How does a protein grip a surface whose greasy side chains sit right beside its charges? That is the problem posed by our target, a heavy-metal resistance protein from Dyadobacter. The site is mostly helical, with flexible methionines and aromatic rings set among aspartates, lysines and stretches of loop.

Here is the target: MKKYLFAVLAITFIYGCNSADERKNEHEGHAHHESDGPVSDETKKMLAIHDSIMPHMDKLMDYKKQIRLELEKTDSLIAIKSSEVLRARKEEAEKLHTELDRADKAMMDWMHEFKFDTLKSLDKSETEAYVADQKSKIENVKVLMNKSLLDASQFIGKIKK

Our binder is a nanobody, and it starts as: QLQLVESGGGLVQAGGSMRLSCAASGSGTTRWDGWHRQAPGKQRELVAAIYKDYGSYDDSVKGRFTISRDNTKNTVYLQMNSLKVEDTAVYYCARLTIVGGKAYDYWGQGTQVTVSS

The predicted pose of the binder on its target:
Amino acid sequence: MKKYLFAVLAITFIYGCNSADERKNEHEGHAHHESDGPVSDETKKMLAIHDSIMPHMDKLMDYKKQIRLELEKTDSLIAIKSSEVLRARKEEAEKLHTELDRADKAMMDWMHEFKFDTLKSLDKSETEAYVADQKSKIENVKVLMNKSLLDASQFIGKIKK
Amino acid sequence: QLQLVESGGGLVQAGGSMRLSCAASGSGTTRWDGWHRQAPGKQRELVAAIYKDYGSYDDSVKGRFTISRDNTKNTVYLQMNSLKVEDTAVYYCARLTIVGGKAYDYWGQGTQVTVSS
Repeated sequence: MKKYLFAVLAITFIYGCNSADERKNEHEGHAHHESDGPVSDETKKMLAIHDSIMPHMDKLMDYKKQIRLELEKTDSLIAIKSSEVLRARKEEAEKLHTELDRADKAMMDWMHEFKFDTLKSLDKSETEAYVADQKSKIENVKVLMNKSLLDASQFIGKIKK
Repeated sequence: QLQLVESGGGLVQAGGSMRLSCAASGSGTTRWDGWHRQAPGKQRELVAAIYKDYGSYDDSVKGRFTISRDNTKNTVYLQMNSLKVEDTAVYYCARLTIVGGKAYDYWGQGTQVTVSS
């Protein structure tokens, strides 16, 4: 699917070099435009999942920064005098930072993969499969996001007291 | 109708810096903006994305590139530092907007970035 889409785009880039193929270029360009109808209900559901995550991305960044600062502070204290409390705090902060990174990367990977232009280049059955796959992926991003944010919030609440 | 116009590309020596701009004209609610690049013979890849003020980056550019936004100018920037020959590509800005339940991919025409050794 991604290879096919890029191949189609590459063909359009050589448009000027192959003027005798006006019909082919018109067909490929016309085919892309002809798929511009209203988004399906399944596509709307997928995008609604994405929309539900977007308001939380600022908090994810804030928590990553706060936990990174806490790790630096804890490392400094351990270097002075280690304790079980400090080692446990460090281990928990490292775990949480990894969870937040995983959620961040999952969103970046999804934004890299999903293209509305891909939808426009597919037939009906391919479109349905693509949307189902992309919806499953963004649902997983939401799961990772919610878990990492909840766990980070609880940790930050503990250390501020 | 929304239009995206890239600027700032050109020739730069390896190790140098360059800033790309993506000016948007028109109205609408932005979901996210992205910078993509396509090197000769390669697939287009997302390099950086921004939502509000949070930037996300492909691993190949982390620590070297910074995406940012100026809402007063409706402009998105890509600051590129420590440039490598491998960064040579056509850079495209893209904006995903959702208006009235419809998703729109808006793309600029692209700007060439060439990094010479």

All the structures and binding outcomes you will meet are computed predictions, with no experiment behind them. Residues are numbered sequentially along each chain, without an antibody numbering scheme.

At the outset, the binder's CDR1 loop pairs Arg31 with target Asp51 and rests Trp32 against target His50, Trp110 and Met111. CDR2 and framework Leu46 meet the methionines, while CDR3 lies by target Phe116. In each round a script alters the best design so far, the incumbent, and we compare the two.

We begin with D105E, in CDR3. Taken on its own, this change appears to disfavor predicted binding. The binder's Asp105 leans on target Phe116 and hydrogen-bonds to the backbone of Phe116 and Asp117, despite the latter's matching charge. Glutamate carries its carboxylate one carbon farther out, which may spoil that geometry, although the variant cannot be placed reliably enough to tell.

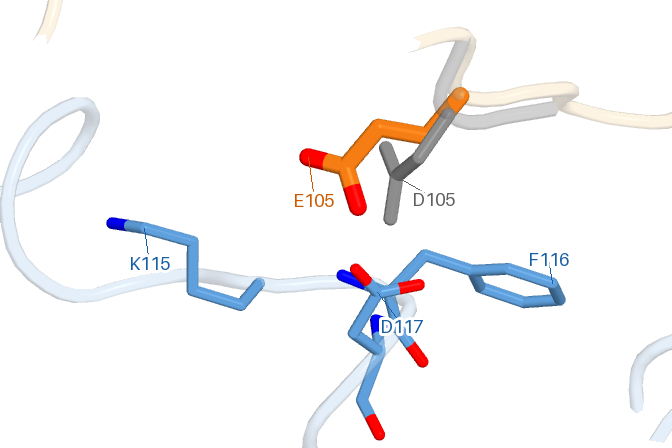
D105E laid onto the earlier pose, with the old side chain gray, the new one orange, and target Lys115, Phe116 and Asp117 blue. The close-ups each come from a single predicted structure, whose polar contacts are dashed; some don't hold up in repeat predictions, and the text doesn't count them.

In round two we evaluate Y51F, in CDR2, which is predicted to hurt binding. Tyr51 lies against target Met54, and phenylalanine keeps the ring while dropping the hydroxyl. Yet the binder no longer finds a convincing position. The ring's contact with methionine does not explain why the hydroxyl should matter.

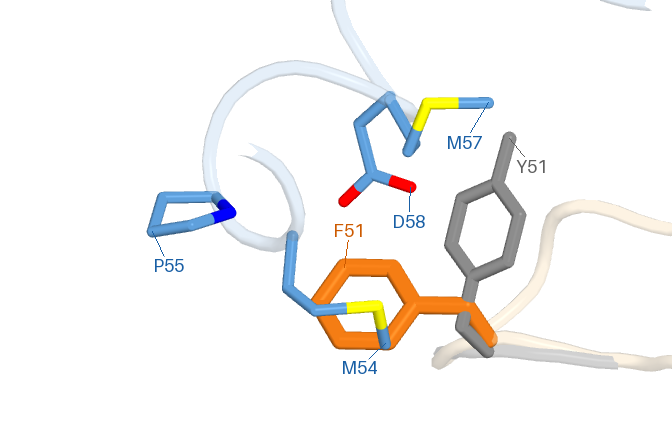
Y51F laid onto the earlier pose, beside target Met54, Pro55, Met57 and Asp58.

Following D105Y in round three, modelled binding is sharply reduced. Tyrosine removes the negative charge near target Asp117, but with it goes the compact carboxylate that engaged the target's backbone. No dependable arrangement emerges, so we can only infer that those hydrogen bonds are worth more than relief from repulsion.

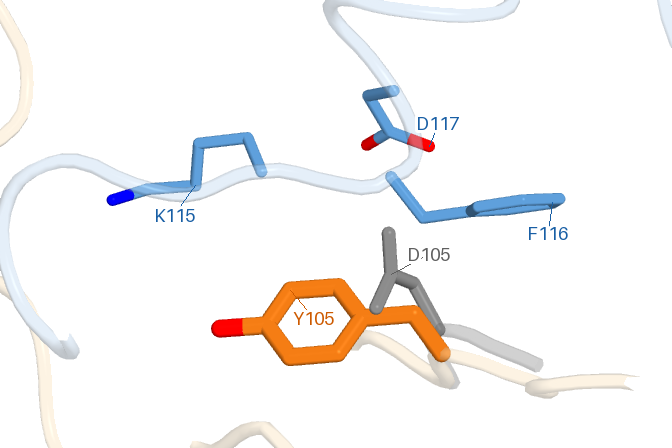
D105Y laid onto the earlier pose, beside target Lys115, Phe116 and Asp117.

Round four combines R31I in CDR1 with G101D in CDR3. Taken together, they appear to favor predicted binding. Position 31 gives up its salt bridge to target Asp51, and the isoleucine settles against target Leu47 and Phe116, natural partners for a branched hydrocarbon. Where Gly101 only grazed target Val39, Asp101 meets Pro38 and makes a hydrogen bond to Val39, backbone to backbone. The binder shifts, bringing its Asp105 against target Lys115 too. We cannot divide the credit, and both changes pass into the new incumbent.

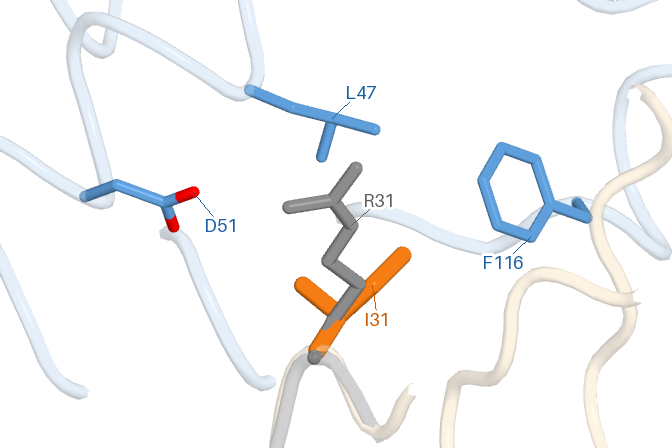
R31I, with the old binder laid onto the new pose, near target Leu47, Asp51 and Phe116.

Next we evaluate A103L with D105Q, both in CDR3, a pair predicted to hurt binding. Ala103 touched target Phe116; leucine also reaches Val39 and Leu47 and hydrogen-bonds through its backbone to Ser35. Gln105 stays against target Phe116 but trades the aspartate's hydrogen bonds for a backbone link to His33. As the binder moves, its Lys102 gains a salt bridge to target Glu34, while its Ile31 and Leu96 both leave Phe116. The new contacts apparently fail to repay the loosened hold on that loop.

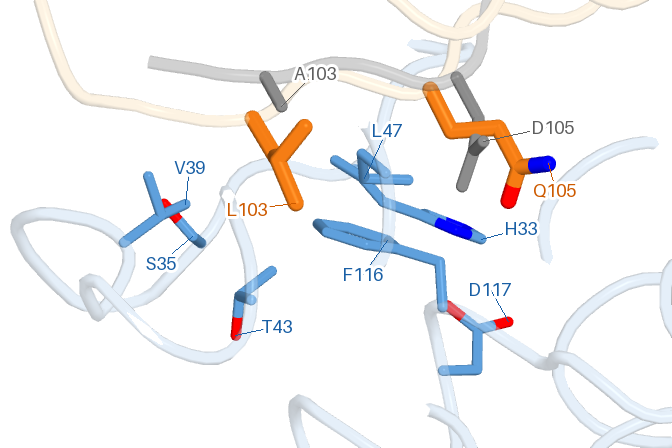
D105Q and A103L among target His33, Ser35, Val39, Leu47, Phe116 and Asp117.

Following L96V and K102E in round six, predicted binding falls steeply. In the incumbent's CDR3, Leu96 covers target Phe114 and Phe116, and Lys102 lies along target Asp36 and Gly37, hydrogen-bonding to the backbone of Asp36. Valine may be too short for the rings, and glutamate may be repelled by the aspartate. With the variant's placement uncertain, either or both could be responsible.

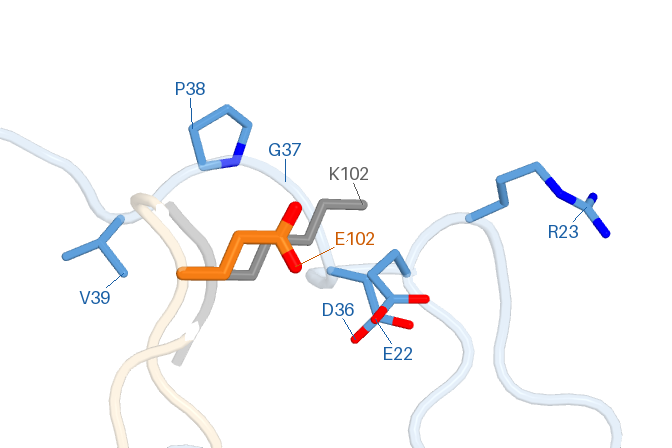
K102E laid onto the earlier pose, near target Asp36, Gly37, Pro38 and Val39.

Round seven tries D105E on the incumbent carrying Ile31 and Asp101. By itself, it appears to disfavor modelled binding strongly. Aspartate here fits against target Lys115 through Asp117 with its backbone hydrogen bonds intact, whereas glutamate yields no trustworthy complex. Keeping the charge seems insufficient.

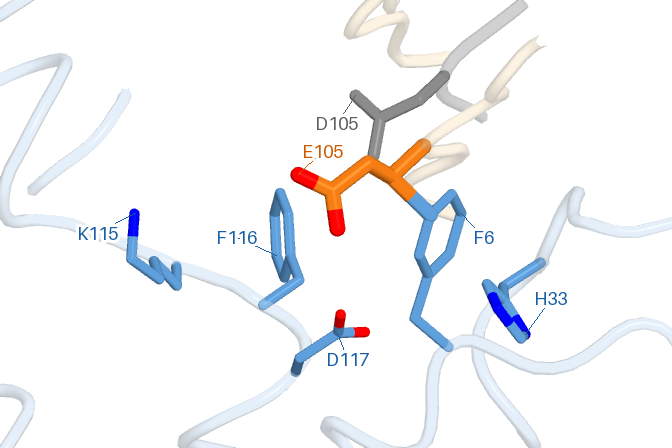
D105E with target His33, Lys115, Phe116 and Asp117.

In round eight we evaluate Y54V, in CDR2, which is predicted to help binding. In the incumbent, Tyr54 rests on target Met54 and Pro55. Valine instead meets target Met57 and Asp58, and the binder adjusts so that its Tyr51 picks up Pro55. A compact, branched side chain plausibly lets this loop sit more comfortably along the helix. Val54 is carried forward.

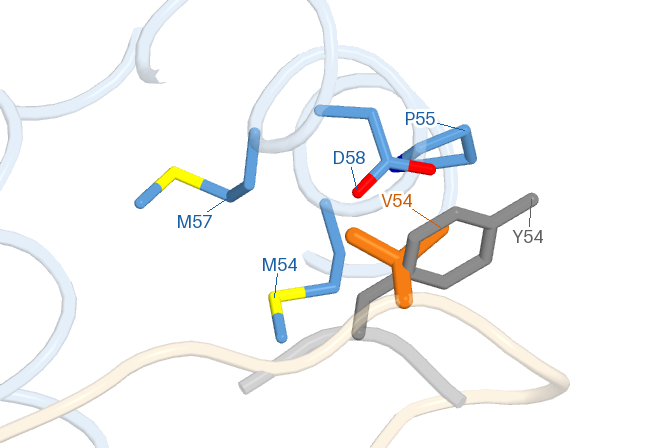
Y54V beside target Met54, Pro55, Met57 and Asp58.

Round nine applies D105E with Val54 in place. Following this change, computed binding is greatly reduced. The aspartate's hold on the backbone of target Phe116 and Asp117 again gives way to an uncertain placement. Reshaping CDR2 has apparently done nothing to make the extra carbon tolerable.

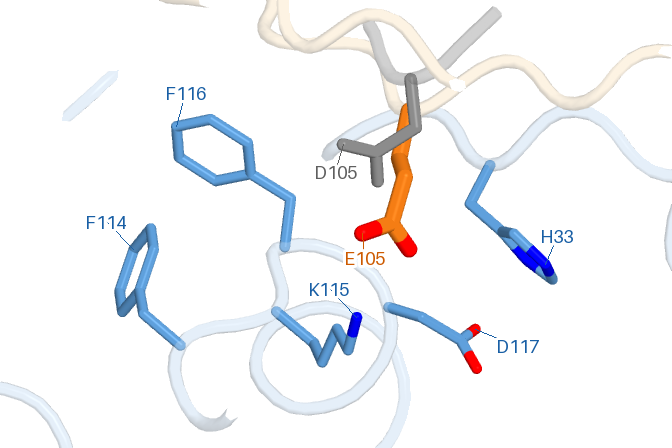
D105E with target His33, Phe114, Lys115, Phe116 and Asp117.

Round ten brings S56F, in CDR2. Taken alone, it appears to disfavor predicted binding severely. Serine touched target Met108, while phenylalanine spreads across Met54, Met57, Met107, Met108 and Met111. Aromatic rings generally suit methionine, but look at the cost. The binder shifts, its Leu46 and Ala49 lose target Met111, and Leu46 loses its backbone hydrogen bond to target His112. The ring may act as a wedge, lifting its neighbors away.

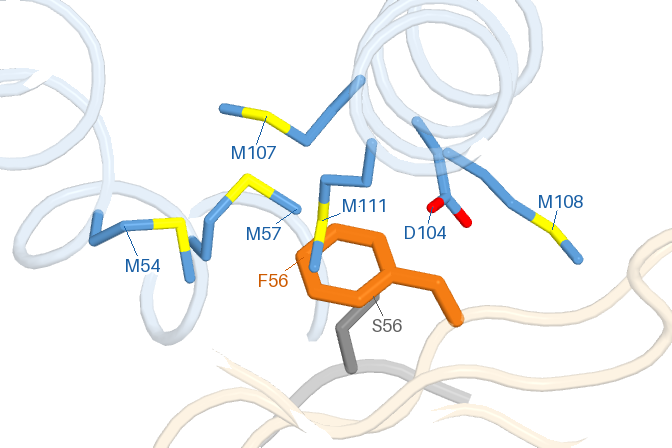
S56F among target Met54, Met57, Met107, Met108 and Met111.

Following K102Y, in CDR3, predicted binding is essentially unaltered. In the current pose, Lys102 only skims target Gly37 and Val39. Tyrosine makes fuller contact with Gly37 and Pro38 as the binder moves, but laying a ring on this loop brings no clear advantage. The incumbent keeps its lysine.

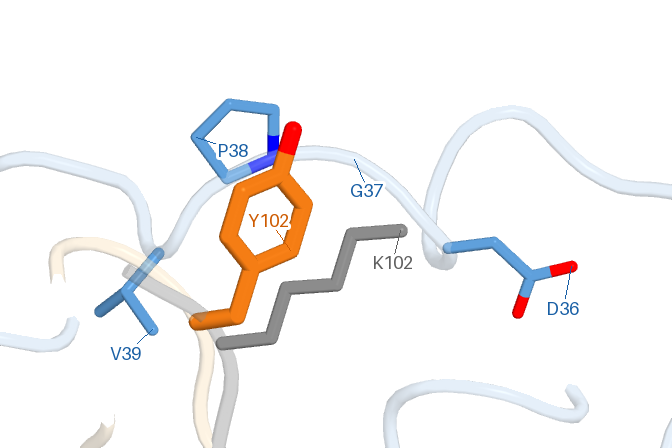
K102Y beside target Asp36, Gly37, Pro38 and Val39.

In round twelve we evaluate A103F, which is predicted to hurt binding badly. The alanine's methyl group sat against target Phe116, whereas the ring reaches to target Met46, Leu47 and Phe114. The binder is displaced: its Ile31 leaves Phe116, and the backbone hydrogen bonds from its Leu46 to target His112 and its Asp101 to target Val39 disappear. Local bulk again seems to be paid for across the interface.

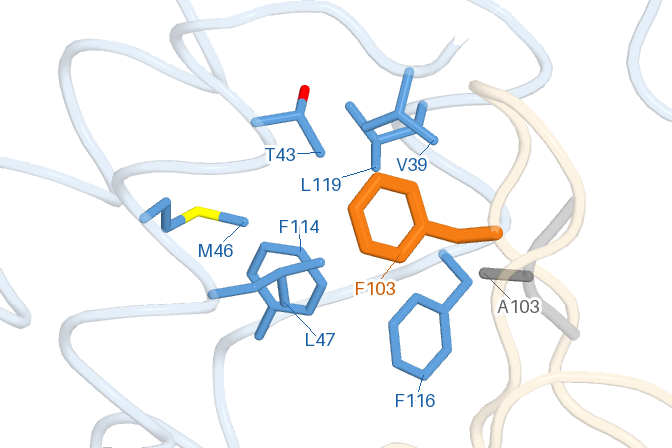
A103F among target Val39, Met46, Leu47, Phe114 and Phe116.

Round thirteen pairs V54Y in CDR2 with Y104D in CDR3. Together, they appear to disfavor modelled binding. The restored tyrosine contacts target Met54, Pro55 and Asp58 but gives up Met57. Position 104, formerly just brushing target Phe116, gains a salt bridge to Lys120 while putting a negative charge near Asp117. Round eight makes the tyrosine a suspect, but the aspartate's own effect is not isolated.

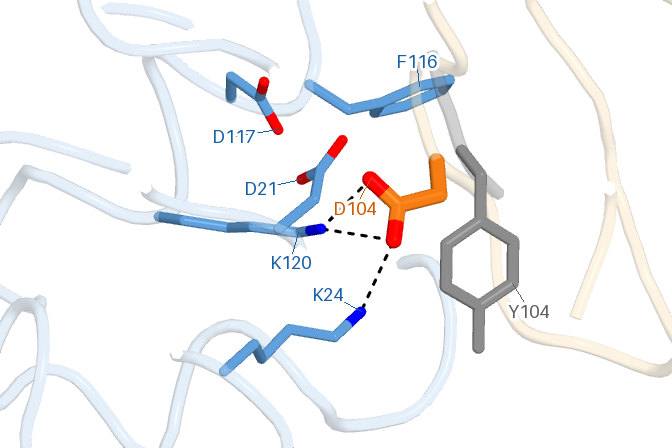
Y104D near target Phe116, Asp117 and Lys120.

Following D58S, in the binder's CDR2, expected binding stays about the same. Aspartate and serine alike make only glancing contact with target Met108, so removing the charge probably disturbs little. The incumbent stands.

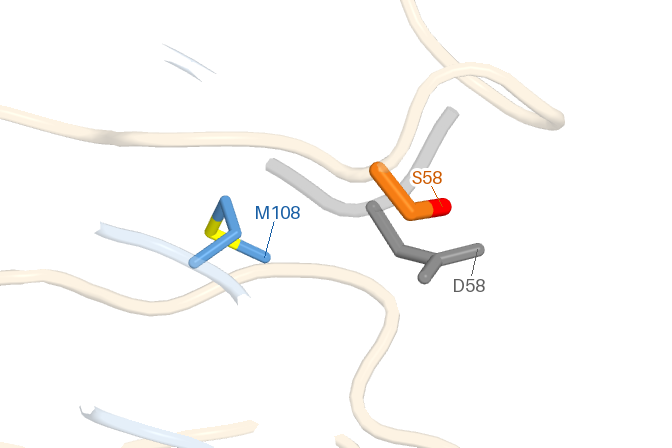
D58S beside target Met108.

In round fifteen we evaluate D105Q alone, which is predicted to hurt binding greatly. Glutamine is neutral and can form hydrogen bonds, which sounds reasonable beside target Asp117. But it is as long as glutamate, and no reliable complex results. Every replacement tried here is larger than aspartate, suggesting that the backbone of target Phe116 and Asp117 calls for a short reach.

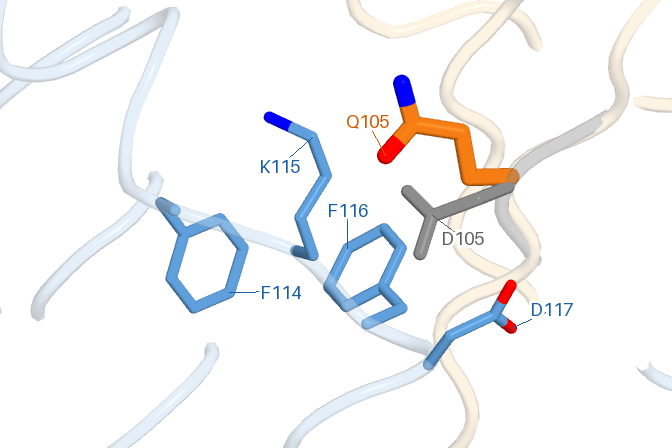
D105Q laid onto the earlier pose, beside target Phe114, Lys115, Phe116 and Asp117.

Round sixteen brings S56A, in CDR2. On its own, it appears to favor predicted binding. Without the hydroxyl, this position moves from target Met108 to Met54 and Met57, and the binder's Val54 gains target Pro55 as the pose adjusts. A methyl group probably suits these nonpolar surroundings better than serine does, without demanding the room that phenylalanine needed. Ala56 joins the incumbent.

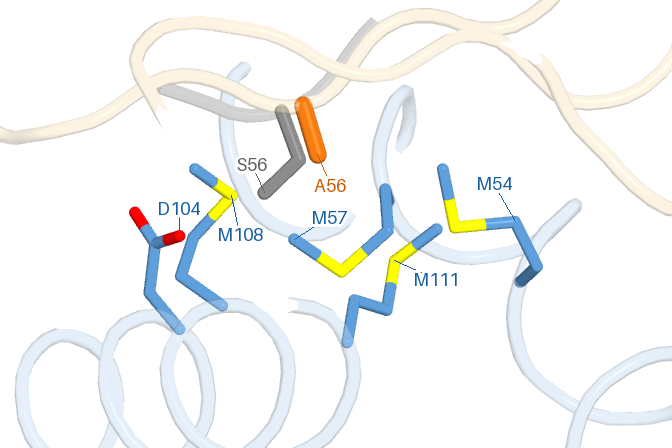
S56A among target Met54, Met57, Met108 and Met111.

Following A103D, in CDR3, modelled binding is much reduced. Alanine offered target Phe116 a small nonpolar surface, and aspartate would put a charge there that is costly to strip of water. That remains an inference, since the variant has no well-defined position on the target.

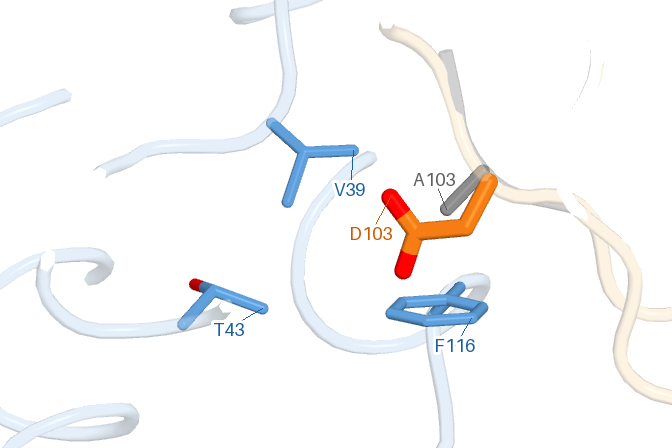
A103D laid onto the earlier pose, near target Val39, Thr43 and Phe116.

The best design overall therefore carries R31I, Y54V, S56A and G101D. Its interface is modelled with confidence, and it is predicted to bind far better than the starting nanobody.

Here is its sequence: QLQLVESGGGLVQAGGSMRLSCAASGSGTTIWDGWHRQAPGKQRELVAAIYKDVGAYDDSVKGRFTISRDNTKNTVYLQMNSLKVEDTAVYYCARLTIVGDKAYDYWGQGTQVTVSS

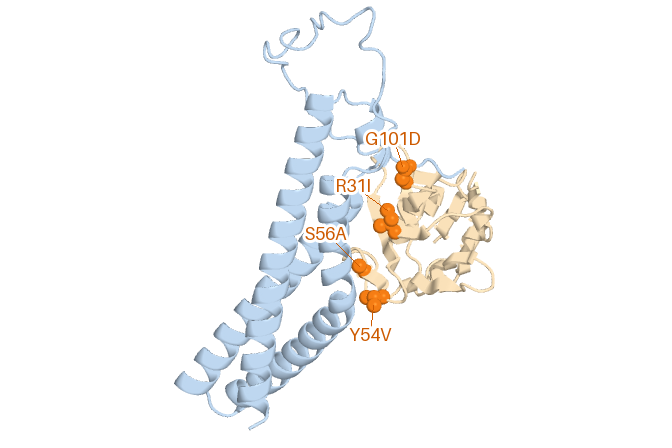
The whole final complex, with the target pale blue, the binder pale orange, and side chains that differ from the start as orange spheres.

So what does this target want? Along its helices, the predictions favor mostly nonpolar side chains of the right size. The binder's compact Val54 and Ala56 sit around target Met57, while Tyr51, preferred over phenylalanine, covers target His50, Asp51, Met54 and Pro55. Binder Trp32 and Leu46 flank target Met111, though neither was varied.

Around target Phe116, the predictions favor a hydrophobic cluster of binder Ile31, Leu96 and a small Ala103, with Asp101, which arrived alongside Ile31, linking to the backbone of target Val39. The most consistent preference is for aspartate at binder position 105, hydrogen-bonded to the target's backbone even with a like charge nearby. Binder positions 58 and 102 look more forgiving, at least toward serine and tyrosine respectively.

What the predictions tell us to avoid is a longer side chain at 105, a large ring at 56 or 103, and a negative charge at 103. On this surface, they favor a new contact when the existing backbone hydrogen bonds and most of the neighboring packing survive it.